# Minibinder variants against 3-isopropylmalate dehydratase

The target is the small subunit of bacterial 3-isopropylmalate dehydratase.

Target sequence: MDKIFRGRIWKMPDDVDTDTIIPGRRGTIPTLEEMGKYAFELLRPEFAAESKPGDIIVGGKNFGCGSSREQAPAVIGVNGVKIVIAKSFARIFFRNGFNKGLLLIECDGIQEACEDGDIIEVEVNKCVRVNGKEFPINQIPENLFKIVEDGGLAESTKKRNALLKQQGVK

Starting binder sequence: GIELPDYVDPRIKPSVLREGLSLLERFLKKYQIDLRVAMIEHPNWDPNVVWFHLKDDKKNIIFINSNEARELI

Co-folded model of the target and the binder:
Amino acid sequence: MDKIFRGRIWKMPDDVDTDTIIPGRRGTIPTLEEMGKYAFELLRPEFAAESKPGDIIVGGKNFGCGSSREQAPAVIGVNGVKIVIAKSFARIFFRNGFNKGLLLIECDGIQEACEDGDIIEVEVNKCVRVNGKEFPINQIPENLFKIVEDGGLAESTKKRNALLKQQGVK
Amino acid sequence: GIELPDYVDPRIKPSVLREGLSLLERFLKKYQIDLRVAMIEHPNWDPNVVWFHLKDDKKNIIFINSNEARELI
């Protein structure tokens, strides 16, 4: 579990709500792949076209506020962003994020310490580093990190089910 | 049965809670998950969904809602 991730950041403001992440009218799009093309279209219309796997979002307060749609963390993930660092997260977004395979990290001070396009380094359970500065972060429960590594709750339970079948559990 | 926490949000309809707990019990049994219900939450946007926070004494935690439980069993 001692993992280090590096990525280019997408800096976001405070109070990025779920409609900012994915507009409500886009919720009728039948596939997550297609829906993801509209992620952040009202705030950062270039996000879907220019984001690369391993890019990292840095937000402010109350990231994921508003409605509690699970599509919001899912469209972030389908664009290749697996880590969101913010001052704080809305409660249900935090839960949905882990369940959709996002690593959500609370980090006070990070938003002010970086600019769009900066390279940030995340040492899980220890710190975040950017521009020669280091910010401590909380430990993430080991099983939640494993759920994220598996790709979310559904994928993690599929793995557990396969293991149980090997042991003869019905 | 599932042992309930001391507080359960009164906005949760009894029928929704009853169905959610039934789904959760099946989920926990199917996957042999030994976690207790530490909190039950009502999401403001869907009166037919309930969230469970599952924990043990070793800081393990699972967040799961009644729709997720239904899909995974």
């Amino acid at each position: 579990m001692d993992k280090i991730f590096r990525g280019r950041i997408w800096k976001m403001p405070d109070d990025v709500d779920t409609d900012t992440i994915i507009p409500g009218r886009r919720g009728t799009i039948p596939t997550l792949e297609e829906m993801g093309k509209y992620a952040f279209e009202l705030l950062r219309p270039e996000f879907a076209a220019e984001s690369k796997p391993g890019d990292i979002i840095v937000g402010g307060k109350n990231f994921g506020c508003g409605s509690s749609r699970e599509q919001a963390p899912a469209v972030i993930g389908v664009n290749g962003v697996k880590i969101v660092i913010a001052k704080s997260f809305a409660r249900i977004f935090f839960r949905n994020g882990f369940n959709k395979g996002l690593l959500l990290i609370e980090c006070d001070g990070i938003q002010e310490a970086c600019e769009d396009g900066d390279i940030i380094e995340v040492e899980v359970n220890k710190c975040v580093r950017v521009n020669g500065k280091e910010f401590p972060i909380n430990q993430i429960p080991e099983n939640l990190f494993k759920i994220v590594e598996d790709g979310g709750l559904a994928e993690s339970t599929k793995k557990r089910n396969a293991l149980l079948k090997q042991q003869g559990v019905k | 049965g599932i042992e309930l926490p001391d507080y359960v949000d009164p906005r949760i309809k009894p029928s929704v809670l009853r169905e959610g707990l039934s789904l959760l019990e099946r989920f926990l049994k199917k996957y042999q998950i030994d976690l207790r219900v530490a909190m039950i939450e009502h999401p403001n946007w869907d009166p037919n969904v309930v969230w469970f926070h599952l924990k043990d004494d070793k800081k393990n935690i699972i967040f799961i809602n009644s729709n997720e439980a239904r899909e995974l069993i």

Every structure and effect described here comes from computational prediction, not measurement.

## The second helix and the strands

Q: Binder Glu68, in the second helix, hydrogen-bonds to target Asn99 but lies near the like-charged target Glu70. What does the mutation E68L do?

A: Predicted affinity decreases sharply, and the starting sequence remains the working design. The variant cannot be placed reliably on the target, so its contacts are unknown. Losing the hydrogen bond may cost more than relieving the repulsion gains.

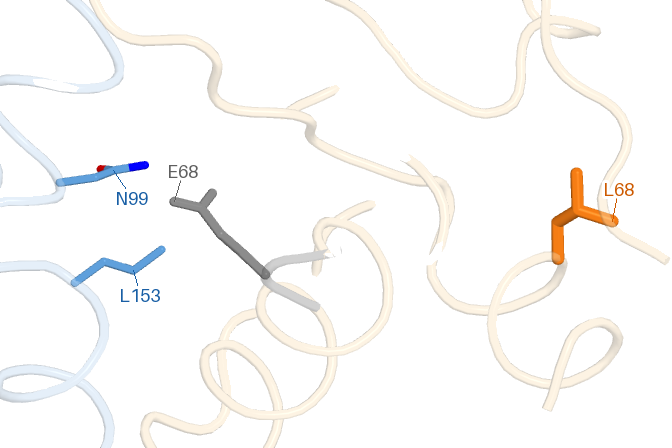
E68L is laid onto the earlier design's pose, with the old side chain gray, the new one orange, and target Asn99 and Leu153 blue. The close-ups each come from a single predicted structure, whose polar contacts are dashed; the text goes by what most predictions agree on, which may be fewer bonds.

Q: On the second strand, binder His53 lies against target Arg95 and hydrogen-bonds to it. How does H53N fare?

A: It is predicted to be neutral and is not kept. Asparagine makes less close contact with the arginine but preserves the hydrogen bond, which may be enough to match histidine.

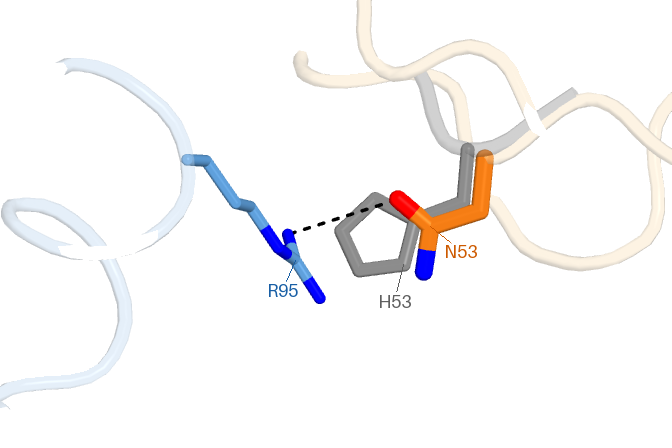
H53N is shown with target Arg95.

Q: Binder Phe63, on the third strand, rests against target Arg95 and Leu144, while its backbone hydrogen-bonds to target Asn99. What follows from F63H?

A: The mutation is predicted to destabilize the complex greatly, so phenylalanine stays. No dependable binding arrangement emerges. A smaller, more polar ring probably fits poorly against leucine and the hydrocarbon portion of arginine.

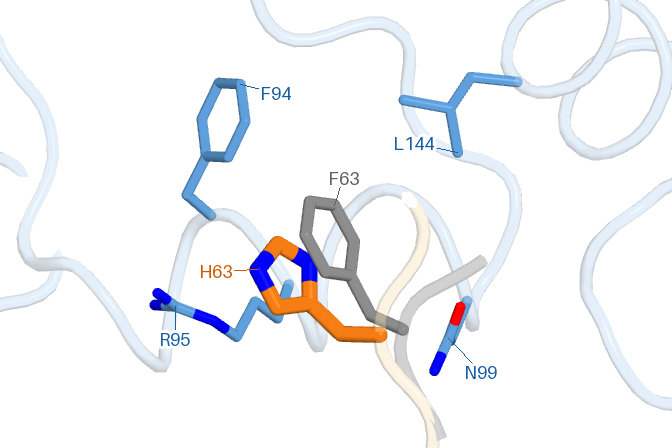
F63H is overlaid on the earlier design's pose, with target Phe94, Arg95, Asn99 and Leu144.

Q: Binder Lys59, also on the third strand, only grazes target Pro141 and Asn143. What is the effect of K59G?

A: Predicted affinity increases, and this variant becomes the working design. Glycine grazes the same residues, so the contacts do not explain the gain. Its greater backbone freedom might help the strand settle.

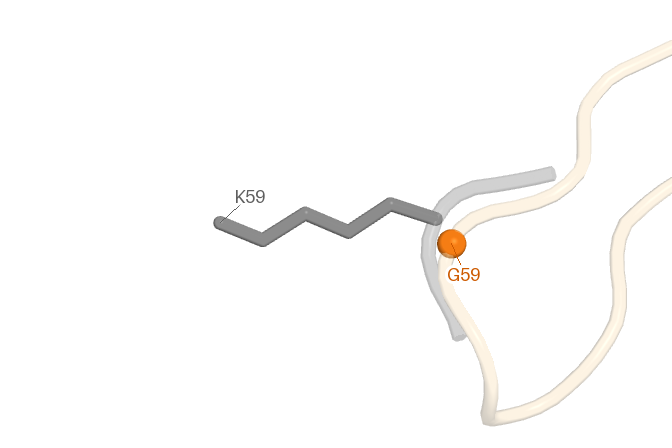
K59G is shown with no target residue near enough to be drawn.

## The loop facing target Ser68

Q: Binder Trp45 sits in a loop and leans on target Ser68. How does W45Y compare?

A: Predicted affinity is essentially unchanged, and the mutation is set aside. Tyrosine leans on the same serine, suggesting that either aromatic ring serves about equally.

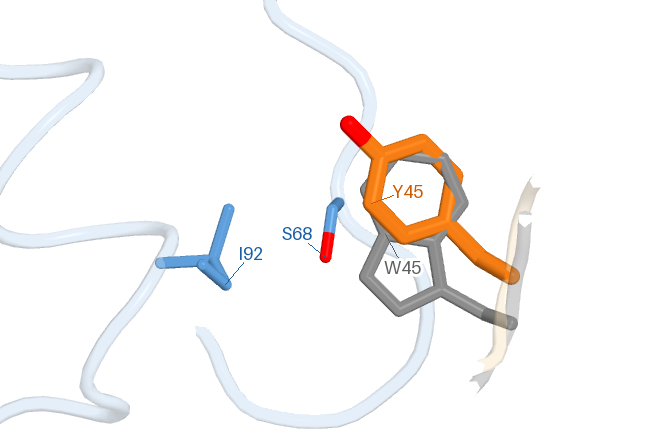
W45Y appears with target Ser68 and Ile92.

Q: W45D replaces that same tryptophan, resting on target Ser68, with aspartate. What happens?

A: This is computed to be highly favorable, and the working design now carries K59G+W45D. Binder Asp45 nestles against target Ser67 and Ser68, hydrogen-bonding to both the backbone and side chain of the latter. A compact hydrogen-bond acceptor seems to suit this polar target loop better than a bulky ring. Elsewhere, binder Glu68 gains close contact with target Asn99 and Leu153, while binder Pro43 loses it with target Ile92.

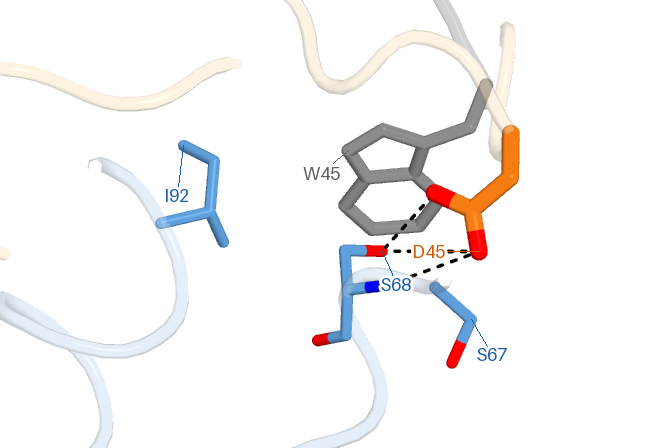
W45D appears with target Ser67, Ser68 and Ile92.

## The target's helical arginines

Q: Binder Glu41, on the first strand, forms a salt bridge with target Arg95. What does E41V do?

A: It is expected to hurt, and glutamate is retained. Valine scarcely reaches the arginine and has no charge to pair with it, which likely accounts for the decline.

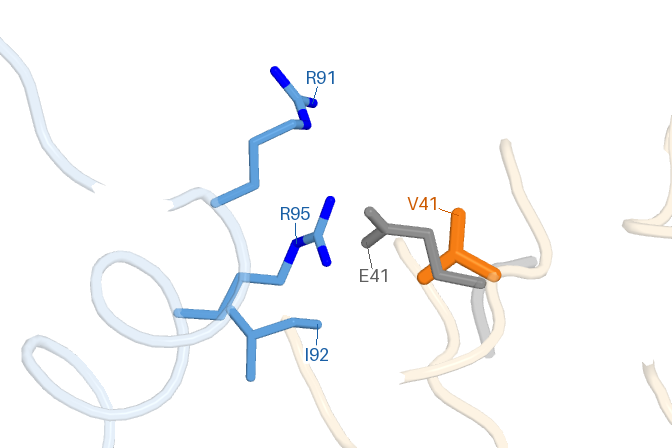
E41V is drawn with target Arg91, Ile92 and Arg95.

Q: Binder Ile33, in a loop, lies against target Arg160. How does I33E turn out?

A: Predicted affinity decreases steeply, so isoleucine stays. The glutamate does form a salt bridge with the arginine, but neighboring binder Gln32 loses its backbone hydrogen bond to target Arg160 and its contact with target Leu164. The new charge pair apparently cannot make up for a disturbed local fit.

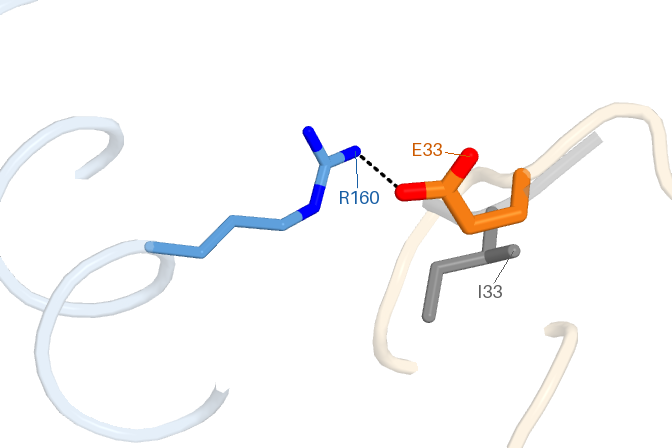
I33E is drawn with target Arg160.

Q: E41H puts histidine in place of the binder glutamate that pairs with target Arg95. What is the result?

A: The mutation is predicted to be deleterious and is dropped. Histidine touches the arginine and hydrogen-bonds to it, but a mostly neutral ring probably cannot replace the charge attraction. Binder Pro43 also regains contact with target Ile92, while binder Glu68 fits less closely against target Asn99.

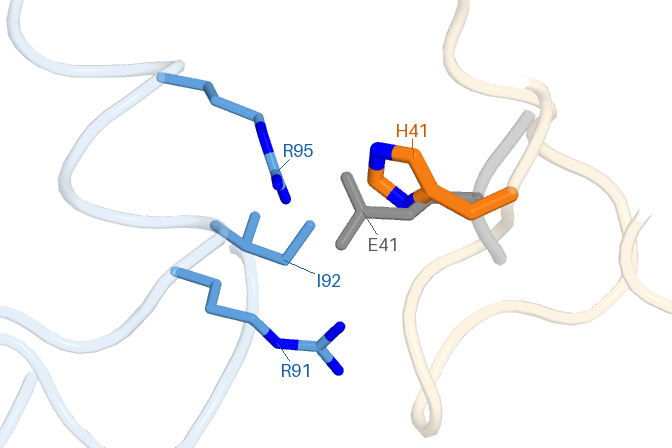
E41H is shown with target Arg91, Ile92 and Arg95.

## The target loops at Ser68 and Pro141

Q: Binder Asp45 touches target Ser67 and Ser68 and hydrogen-bonds to the latter's backbone and side chain. What comes of D45S?

A: It is computed to be unfavorable, leaving aspartate in place. Serine keeps the side-chain hydrogen bond but gives up the backbone bond and the snug fit, suggesting that being small and polar is not enough. Binder Glu68 again eases away from target Asn99.

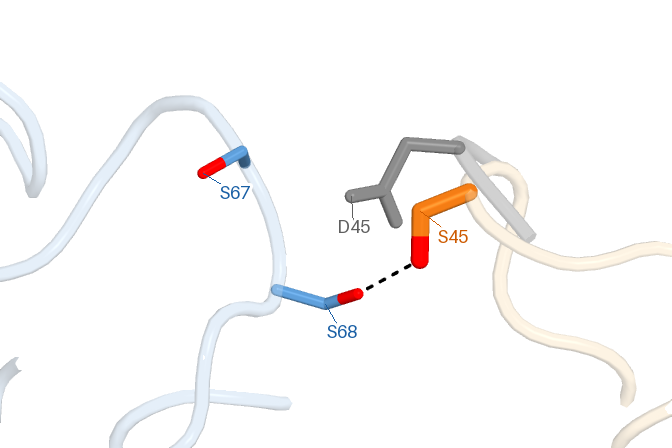
D45S is shown with target Ser67 and Ser68.

Q: On the third strand, binder Ile61 contacts target Pro141 and makes a backbone hydrogen bond to target Asn143. How does I61V fare?

A: Little changes in predicted affinity, and isoleucine is kept. Valine preserves both interactions, so the extra carbon appears dispensable. Binder Glu68 loses its close fit against target Asn99 here too, which suggests that this loss alone matters little.

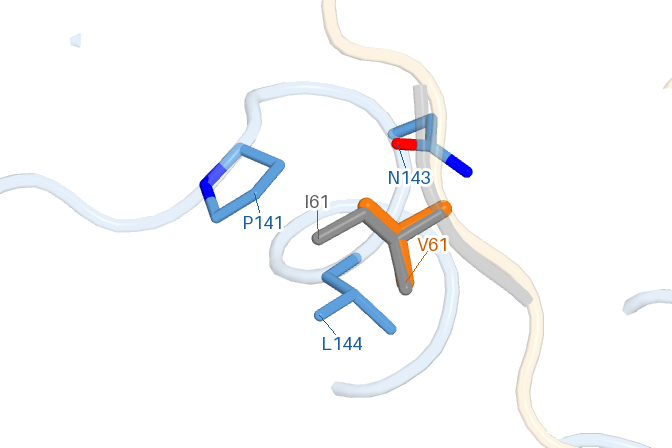
I61V appears with target Pro141, Asn143 and Leu144.

Q: D45E lengthens the binder aspartate that sits against target Ser67 and hydrogen-bonds to target Ser68. What is its effect?

A: It is predicted to destabilize the complex and is not adopted. Glutamate makes the same kinds of contact with both serines. Binder Glu68 loosens against target Asn99, but it did so without penalty in I61V, so the contacts offer no clear explanation. The longer side chain may pay more in strain or lost flexibility to reach the same partners.

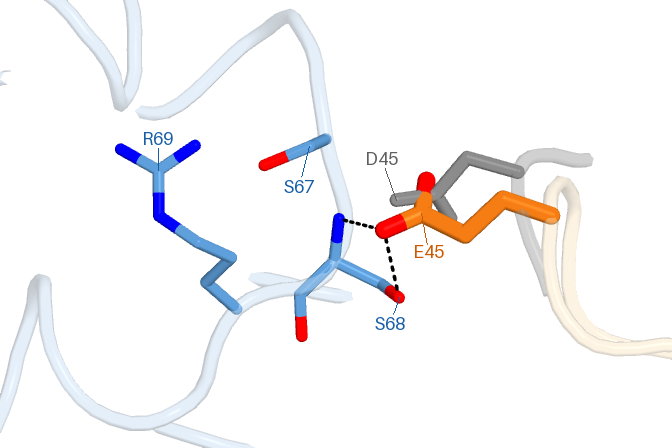
D45E appears with target Ser67, Ser68 and Arg69.

## The binder's sheet and first helix

Q: In the current working design, binder His53 makes only glancing contact with target Arg95. What does H53D do?

A: It is predicted to be beneficial, and the working design becomes K59G+W45D+H53D. Aspartate forms a salt bridge with the arginine. Since the similarly sized asparagine was neutral in an earlier background, charge is the likely cause. Binder Phe63 also gains contact with target Phe94, while binder Glu68 sits less tightly against target Asn99.

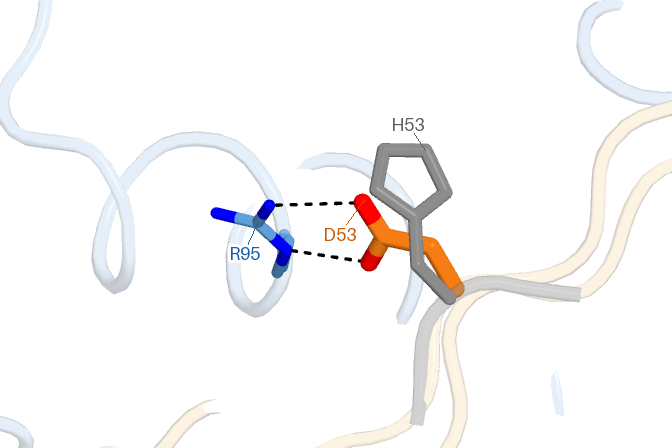
H53D is drawn with target Arg95.

Q: Binder Lys30, in the first helix, lightly brushes target Asn161 and Leu164. How does K30I compare?

A: It is expected neither to help nor to hurt, so lysine stays. Isoleucine brushes only the leucine, and the position seems too peripheral for a hydrophobic side chain to add much.

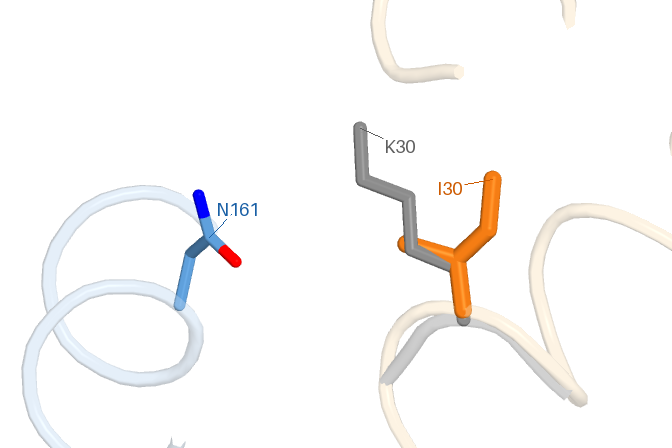
K30I is drawn with target Asn161.

Q: Binder Ile62, on the third strand, is just within reach of target Asn143, Ile147 and Leu153. What happens with I62M?

A: The variant is predicted to be neutral and is not carried forward. Methionine has the same faint contacts, so its extra reach apparently finds nothing more to fill.

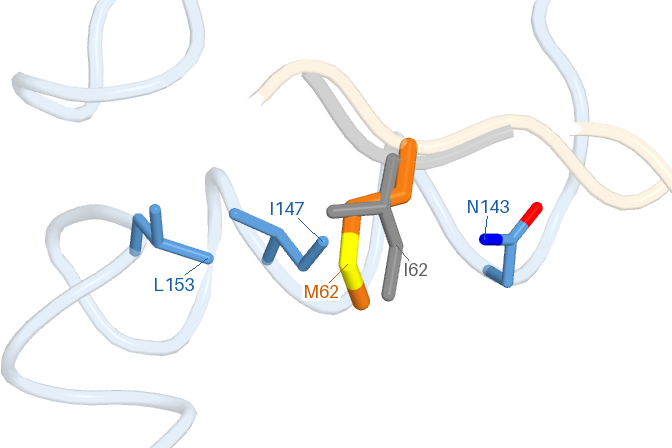
I62M is shown with target Asn143, Ile147 and Leu153.

Q: Binder Glu41 now forms salt bridges with target Arg91 and Arg95. What follows from E41D?

A: Predicted affinity holds about steady, and glutamate remains. Aspartate keeps both bridges and lies against target Arg95, while binder His42 adds a backbone hydrogen bond to target Arg91. Taken with E41V and E41H, this suggests that charge matters more than length here.

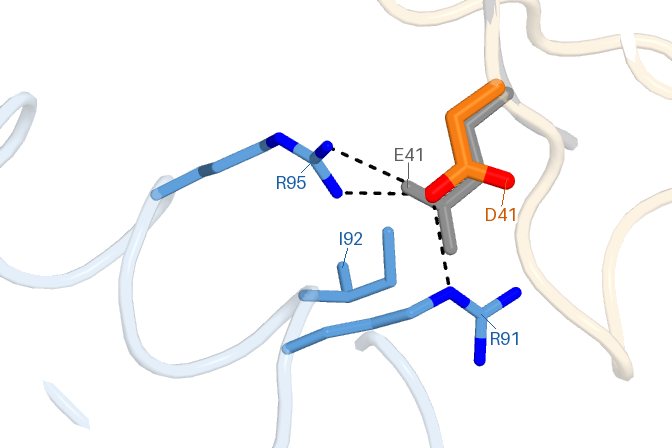
E41D is shown with target Arg91, Ile92 and Arg95.

## The whole interface

The best design overall is K59G+W45D+H53D. Its predicted affinity is far higher than that of the starting design, and its interface is modelled with confidence.

Final binder sequence: GIELPDYVDPRIKPSVLREGLSLLERFLKKYQIDLRVAMIEHPNDDPNVVWFDLKDDKGNIIFINSNEARELI

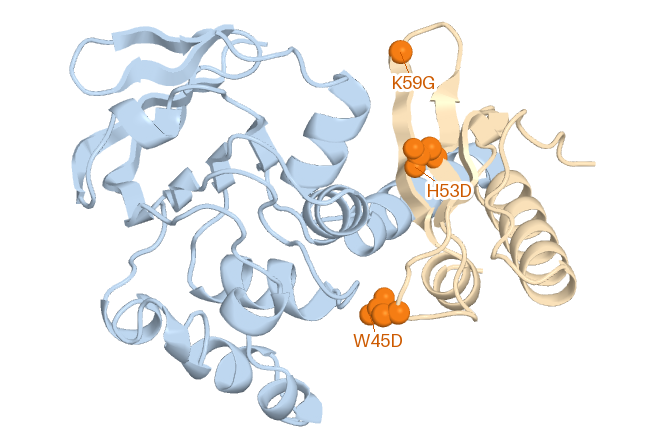
The whole final complex shows the target in pale blue and the binder in pale orange, with side chains that differ from the start as orange spheres.

The predictions favor acidic side chains at three binder positions. At 45, aspartate suits the target's Ser67 and Ser68 loop better than serine, glutamate or the aromatic residues tried. At 53, aspartate pairs with target Arg95, and at 41 either acid can engage target Arg91 and Arg95. Glycine is preferred to lysine at binder position 59, for reasons the contacts leave open.

They also favor keeping binder Phe63 among target Phe94, Arg95, Phe98 and Leu144, binder Ile33 against target Arg160, and binder Glu68 hydrogen-bonded to target Asn99. Binder Tyr31, Trp51, Ile64 and Leu72 supply further modelled contact, though none was varied. The mutations tried at binder positions 30, 61 and 62 make little difference.

The predictions argue against removing the charge at binder position 41, putting a polar ring at 63, or trading the glutamate at 68 for leucine. Nor does every target arginine call for an acid: at binder position 33, hydrophobic contact with an intact neighboring backbone hydrogen bond is strongly favored over a salt bridge.